# Nanobody variants against a secondary thiamine-phosphate synthase enzyme

A glutamine on a helix of the target, the secondary thiamine-phosphate synthase enzyme from a Planctomycetota bacterium, lay at the centre of the site, with nanobody side chains gathered around it. All structures and binding effects described here were computed, and none was measured.

Target sequence: MIDQSVARSDVQTGLCHIFLQHTSASLLLSENADPAVQVDLEHFMQRIIRDGDPAYRHTSEGPDDMSAHLRSVLTGSFLTLPVVEHRLGLGVWQGVYLWEHRYQGRKRRLVLTIQGEGRTL

Starting nanobody: QVQLQESGGGLVQPGGSLRLSCAASGSTSTPKGMGWYRQVPGKERELVATIFSAGMRMFADSARGRFTISRGNAKNTVYLQMNNLKPEDTAVYYCWSFNTEGGPSLTWGQGTQVTVSS

Residues are numbered sequentially along each chain, not by an antibody scheme. The glutamine, target Gln38, accepted a hydrogen bond from binder Thr50 and touched binder Leu47, Phe52 and Met58. Beside it, binder residues 57, 59 and 61 formed backbone hydrogen bonds with target strand residues Glu100, Leu98 and Val96. Binder CDR3 rested against target Pro35, Ala36 and Val39.

Every change was made in the binder, and each variant was compared with its parent, the best design up to that point.

## 1. F52H

F52H, in CDR2, was predicted to diminish binding sharply. Binder Phe52 had lain against target Gln38, Val39 and Glu42, whereas the histidine variant could not be placed reliably on the target. The smaller, more polar ring may have covered this stretch of helix poorly. The starting design remained the parent.

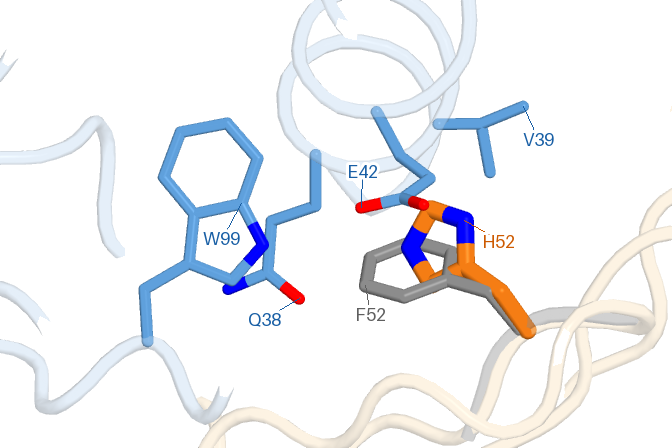
F52H is overlaid on the parent's pose near target Gln38, Val39, Glu42 and Trp99, with the old side chain gray, the new one orange and target residues blue. Only one of the repeated predictions is pictured each time, with dashes for its possible hydrogen bonds; the text follows the consensus of the predictions, so the two can differ.

## 2. F52Y and F98V

With F52Y in CDR2 and F98V in CDR3, the modelled interface improved. Binder Tyr52 kept the phenylalanine's contacts and added a hydrogen bond to the backbone of target Gln38. The smaller binder Val98 still touched target Val39 but no longer reached Ala36. Elsewhere, binder Met56 gained target Gln46, while framework contacts with target Ala33 and Asp34 were lost. The new hydrogen bond plausibly helped, although neither change was tested alone. Both were carried forward.

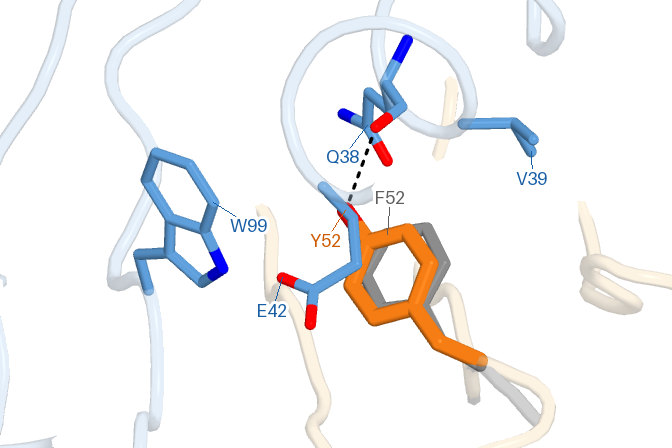
F52Y is shown with target Gln38, Val39, Glu42 and Trp99.

## 3. F59M and W96Y

Predicted affinity fell when F59M in CDR2 was combined with W96Y in CDR3. Binder Met59 preserved the backbone hydrogen bond to target Leu98. Binder Trp96 had spanned target Pro35 and Val39, but the smaller tyrosine reached only Pro35. Framework contacts shifted, and binder Thr50 lost its hydrogen bond to target Gln38. Thinner coverage of the helix may have been responsible, and the pair was dropped.

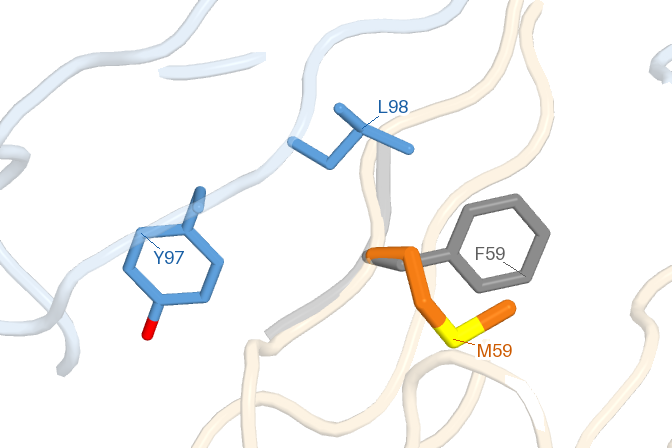
F59M is shown beside target Tyr97 and Leu98.

## 4. G55S and F59V

The predicted effect of G55S with F59V, both in CDR2, was strongly negative. Binder Gly55 had only grazed target Arg102 and Tyr103, and binder Phe59 had bonded through its backbone to target Leu98. No dependable complex emerged for the variant. Glycine permits turn geometries that serine disfavors, so the loop may have been strained, but the valine could also have contributed.

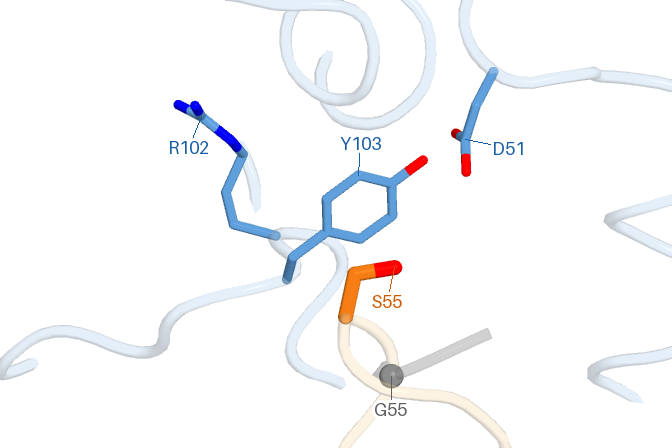
G55S is overlaid on the parent's pose near target Asp51, Arg102 and Tyr103.

## 5. T50K and Y52V

T50K and Y52V, in CDR2, caused a large fall in predicted affinity. Binder Thr50 and Tyr52 had both hydrogen-bonded to target Gln38, and the ring had also covered target Val39 and Glu42. The variant's placement was uncertain. A long, charged lysine may not have fitted the threonine's space, and valine offered neither the ring nor its hydroxyl.

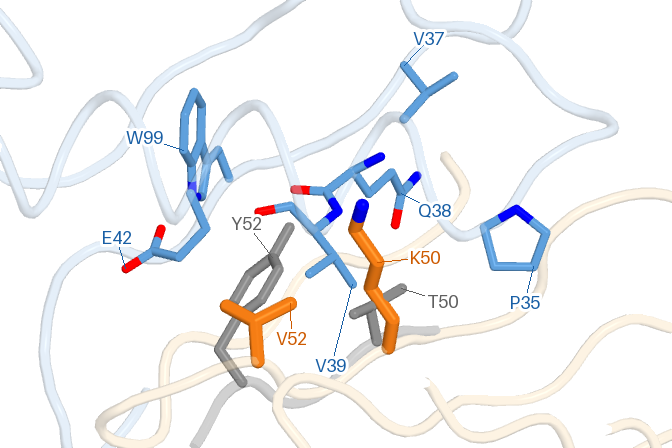
T50K and Y52V are overlaid on the parent's pose among target Pro35, Gln38, Val39 and Glu42.

## 6. T50S and M56Y

Pairing T50S with M56Y in CDR2 made the modelled interface deteriorate severely, leaving no trustworthy binding geometry. Serine retained a hydroxyl like the one binder Thr50 had offered target Gln38. Tyrosine, however, put a rigid ring where flexible binder Met56 had fitted against target Glu42, Gln46, His101 and Tyr103. Crowding there was a plausible cause, though the changes were not separated.

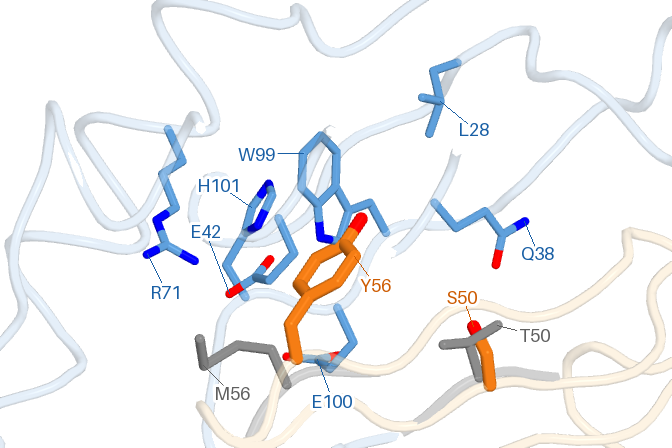
T50S and M56Y are overlaid on the parent's pose near target Gln38, Glu42, Trp99 and His101.

## 7. G55S and R57K

G55S together with R57K, also in CDR2, was predicted to diminish binding greatly. Binder Arg57 had paired its backbone with target Glu100 and hydrogen-bonded to the backbone of target Tyr103. The variant found no convincing position. Lysine kept the charge but lacked arginine's broad hydrogen-bonding group. Because G55S also appeared in variant 4, losing the glycine next to the target's loop was an equally reasonable explanation.

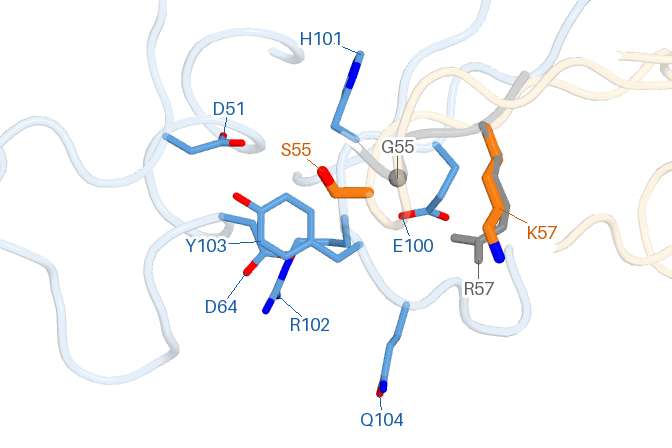
G55S and R57K are overlaid on the parent's pose near target Glu100, Arg102, Tyr103 and Gln104.

## 8. T28I and F59I

Predicted affinity rose with T28I in CDR1 and F59I in CDR2. Binder residue 28 had no persistent target contact before or after, and binder Ile59 kept the backbone hydrogen bond to target Leu98. The only other difference was that binder Met56 left target Gln46, so the contacts did not explain the gain. Isoleucine favors extended backbones and might have steadied the strand pairing. This variant became the parent.

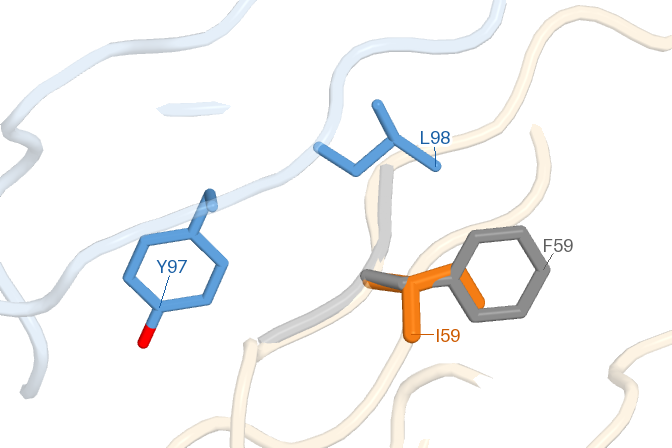
F59I is shown beside target Tyr97 and Leu98.

## 9. W96R and V98I

For W96R and V98I in CDR3, the predicted effect was strongly negative. Binder Trp96 had covered target Pro35 and Val39, with binder Val98 also touching Val39, but the variant could not be positioned with confidence. Placing a charged arginine on this nonpolar patch seemed the likelier cause than lengthening the valine by one carbon.

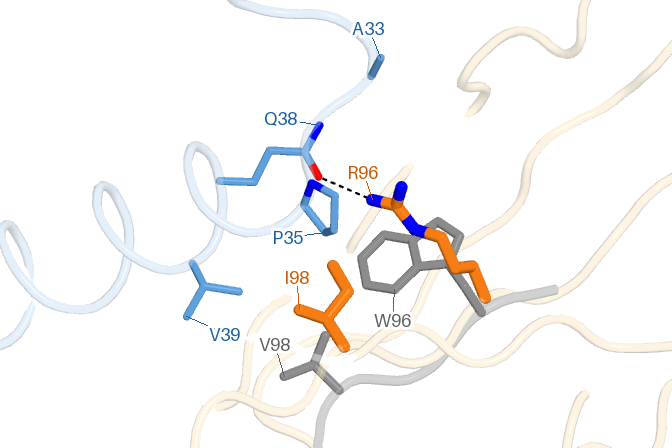
W96R and V98I are shown with target Ala33, Pro35, Gln38 and Val39.

## 10. M56Y and M58I

The modelled interface deteriorated markedly with M56Y and M58I in CDR2, and no reliable arrangement was found. Binder Met56 had touched target Glu42, His101 and Tyr103. Binder Met58 had reached between helix and strands to target Leu28, Gln38, Tyr97 and Trp99. The resemblance to variant 6 cast suspicion on the shared tyrosine, without clearing the branched isoleucine.

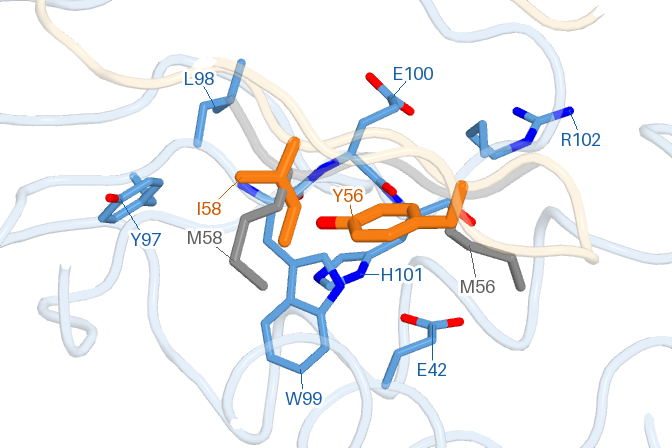
M56Y and M58I are overlaid on the parent's pose near target Glu42, Tyr97, Trp99 and His101.

## 11. L106N

On its own, L106N in CDR3 lowered predicted affinity steeply. Binder Leu106 had sat against target Pro35, while asparagine merely brushed Pro35 and Ala36. Binder Leu47 also lost its contact with target Pro35 and its hydrogen bonds to target Asn32 and Tyr97. A polar amide was probably a poor partner for the proline ring, and the loosening appeared to spread to the framework.

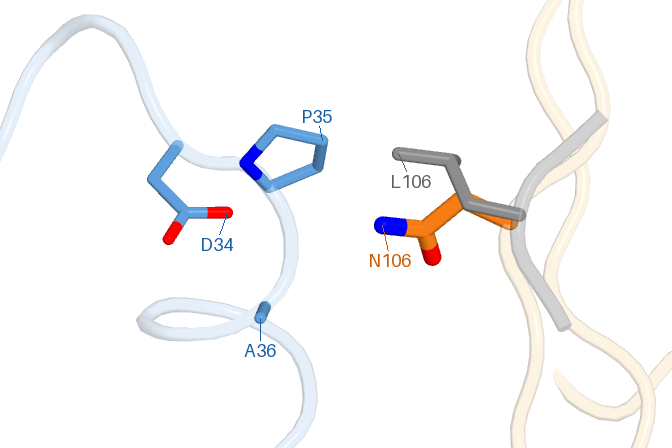
L106N is shown with target Asp34, Pro35 and Ala36.

## 12. Y52W and M58Q

Y52W and M58Q, in CDR2, were predicted to diminish binding substantially. The nanobody adopted a different pose, in which binder Trp52 touched target Gln38 and Tyr97 without the tyrosine's hydrogen bond. Binder Gln58 left the methionine's largely nonpolar niche and only skimmed target Asn32, Gly95 and Val96. Either the larger ring or the added polarity could have displaced the binder.

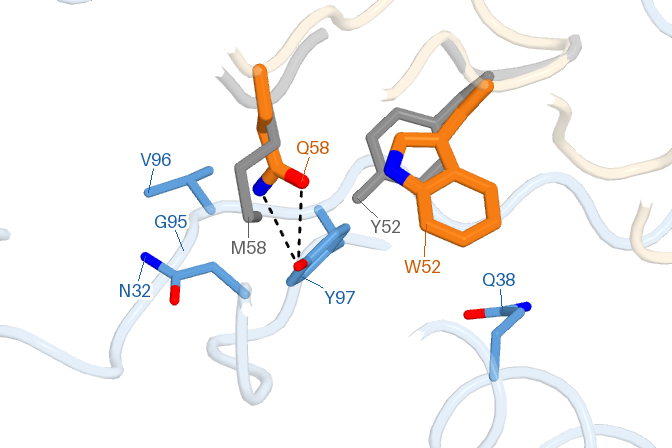
Y52W and M58Q are shown with the parent overlaid on the new pose, near target Asn32, Gln38, Val96 and Tyr97.

## 13. M56E

The single CDR2 change M56E had a large negative predicted effect. Binder Met56 had rested against target Glu42, His101 and Tyr103, and the glutamate variant yielded no credible complex. A carboxylate would probably be repelled by target Glu42 and be costly to bury. Together with the tyrosine variants, this suggested a need for a side chain both uncharged and flexible.

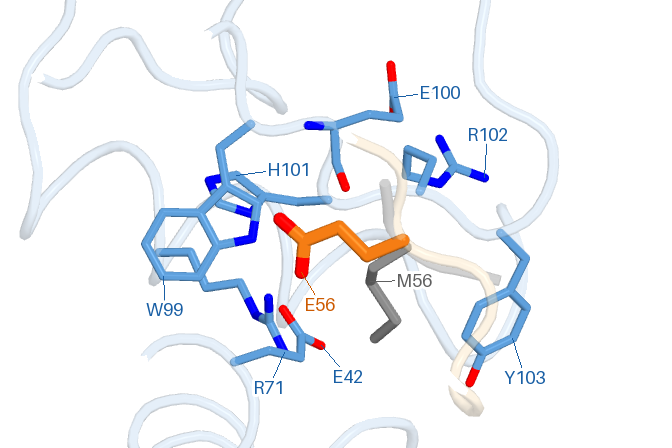
M56E is overlaid on the parent's pose near target Glu42, Arg71, His101 and Tyr103.

## 14. G33S

With G33S in CDR1, predicted affinity fell. Binder Gly33 had made only glancing contact with target Val39, and the serine formed a hydrogen bond to target Glu42. Binder Tyr37 and Tyr52 also made new hydrogen bonds. However, binder Thr50 lost its bond to target Gln38, binder Tyr52 left target Val39, and binder Leu47 left target Pro35. The added bonds apparently did not repay the disturbed fit.

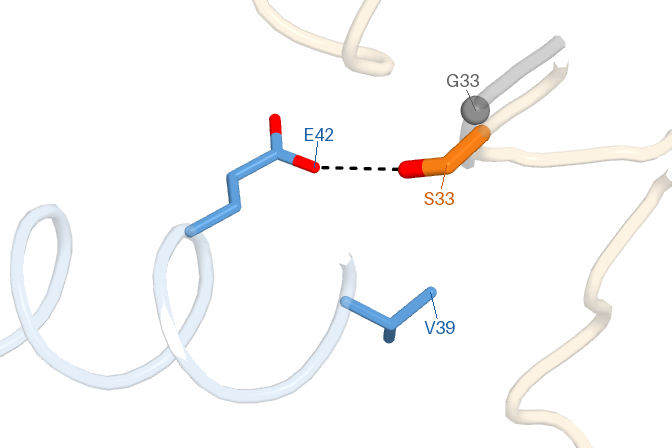
G33S is shown with target Val39 and Glu42.

## 15. I59W and W96Y

Introducing I59W in CDR2 and W96Y in CDR3 made the modelled interface deteriorate sharply. Binder Ile59 had paired with target Leu98, and binder Trp96 had covered target Pro35 and Val39, but the variant's position was unresolved. Since variant 3 had retained a pose with W96Y, the bulky tryptophan at 59 may have added to the damage.

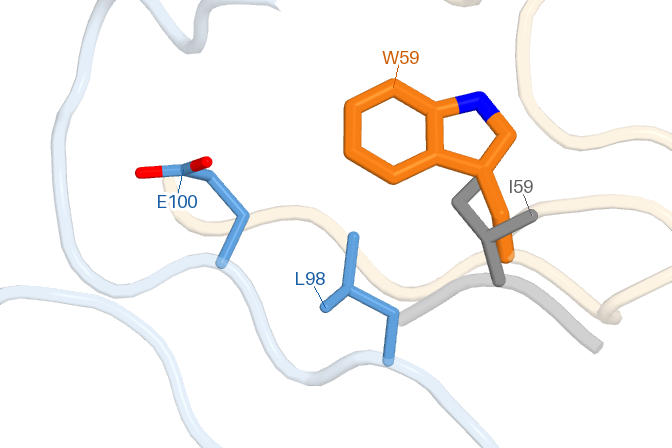
I59W is shown near target Leu98 and Glu100.

## 16. V98T

V98T, in CDR3, was predicted to boost binding. Threonine, similar in shape to valine, maintained the contact with target Val39. Binder Ala54 gained target Tyr103 and binder Leu106 gained target Ala36, while binder Tyr52 left target Val39 and binder Met58 left target Tyr97. The new hydroxyl showed no hydrogen bond to the target, so the benefit may have come from a small reseating of the binder. The change was carried forward.

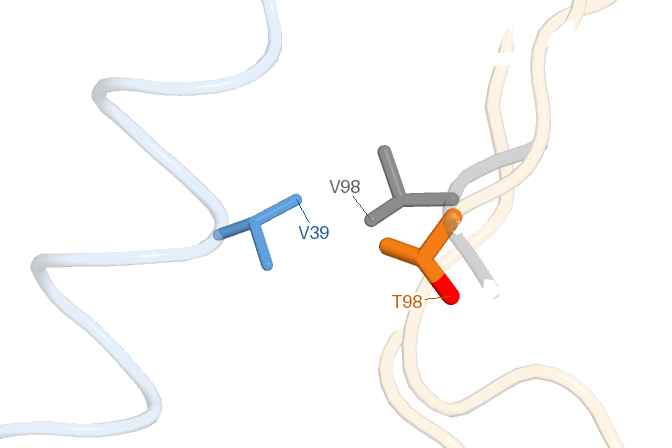
V98T is shown beside target Val39.

## 17. M58I and I59F

The predicted effect of M58I with I59F, a CDR2 pair that restored the original phenylalanine, was negative. Binder Ile58 kept target Leu28, Gln38 and Trp99 but exchanged Glu42 for Tyr97. Binder Phe59 retained the backbone bond to target Leu98 but lacked the close packing isoleucine had shown there in the parent. Binder Tyr52 gained target Val39 and a hydrogen bond to His43, yet binder Leu47 lost its bonds to target Asn32 and Tyr97, and binder Ala54 left target Tyr103. Weaker anchoring may have outweighed the gains, and the parent was retained.

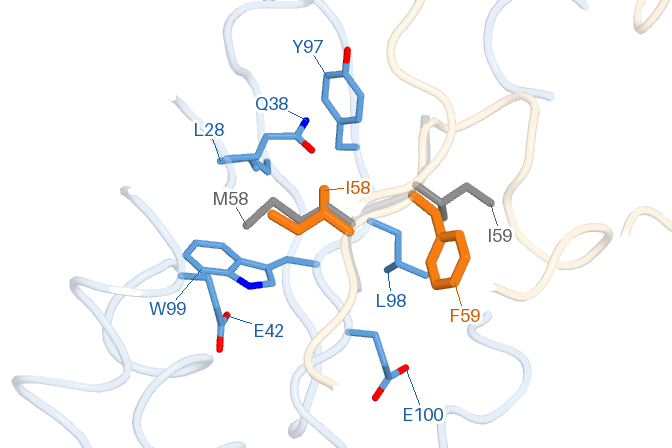
M58I and I59F are shown with target Leu28, Gln38, Tyr97, Leu98 and Trp99.

## The resulting design and the target's preferences

Variant 16 was the best design overall, carrying T28I, F52Y, F59I and F98T relative to the start. Its interface was modelled with confidence, and its predicted binding was far better than that of the starting nanobody.

Final nanobody: QVQLQESGGGLVQPGGSLRLSCAASGSISTPKGMGWYRQVPGKERELVATIYSAGMRMIADSARGRFTISRGNAKNTVYLQMNNLKPEDTAVYYCWSTNTEGGPSLTWGQGTQVTVSS

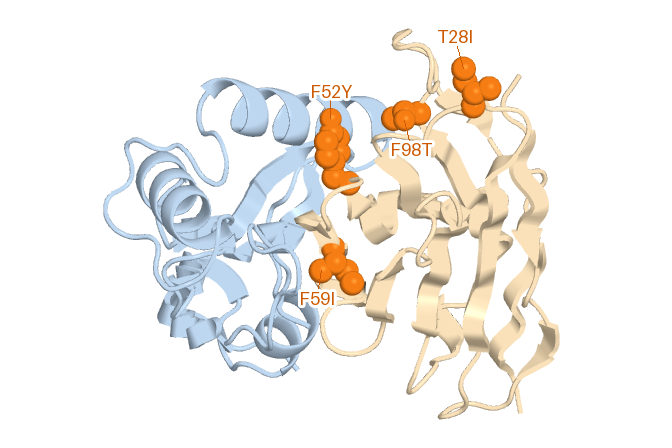
The final complex is shown with the target pale blue, the binder pale orange and side chains differing from the start as orange spheres.

The predictions favored preserving the backbone pairing of binder residues 57, 59 and 61 with the target strand, along with the hydrogen bonds of binder Leu47 and the bond from binder Thr50 to target Gln38. Flexible, uncharged methionines suited binder positions 56 and 58. The best design also had tyrosine at 52 and isoleucine at 59, though neither was tested alone. Its Tyr52 lay against target Glu42 and Gln46, so the earlier bond to the Gln38 backbone did not appear essential. Over target Pro35, Ala36 and Val39, the models preferred nonpolar cover from binder Trp96 and Leu106, with a compact threonine at 98.

Single changes argued against histidine at binder position 52, an acid at 56, a polar amide at 106 and serine in place of Gly33. Paired changes more tentatively disfavored a ring at 56, charge at 50 or 96, and replacing Gly55 or Arg57. Extra hydrogen bonds were not predicted to help when they came at the expense of the existing anchors.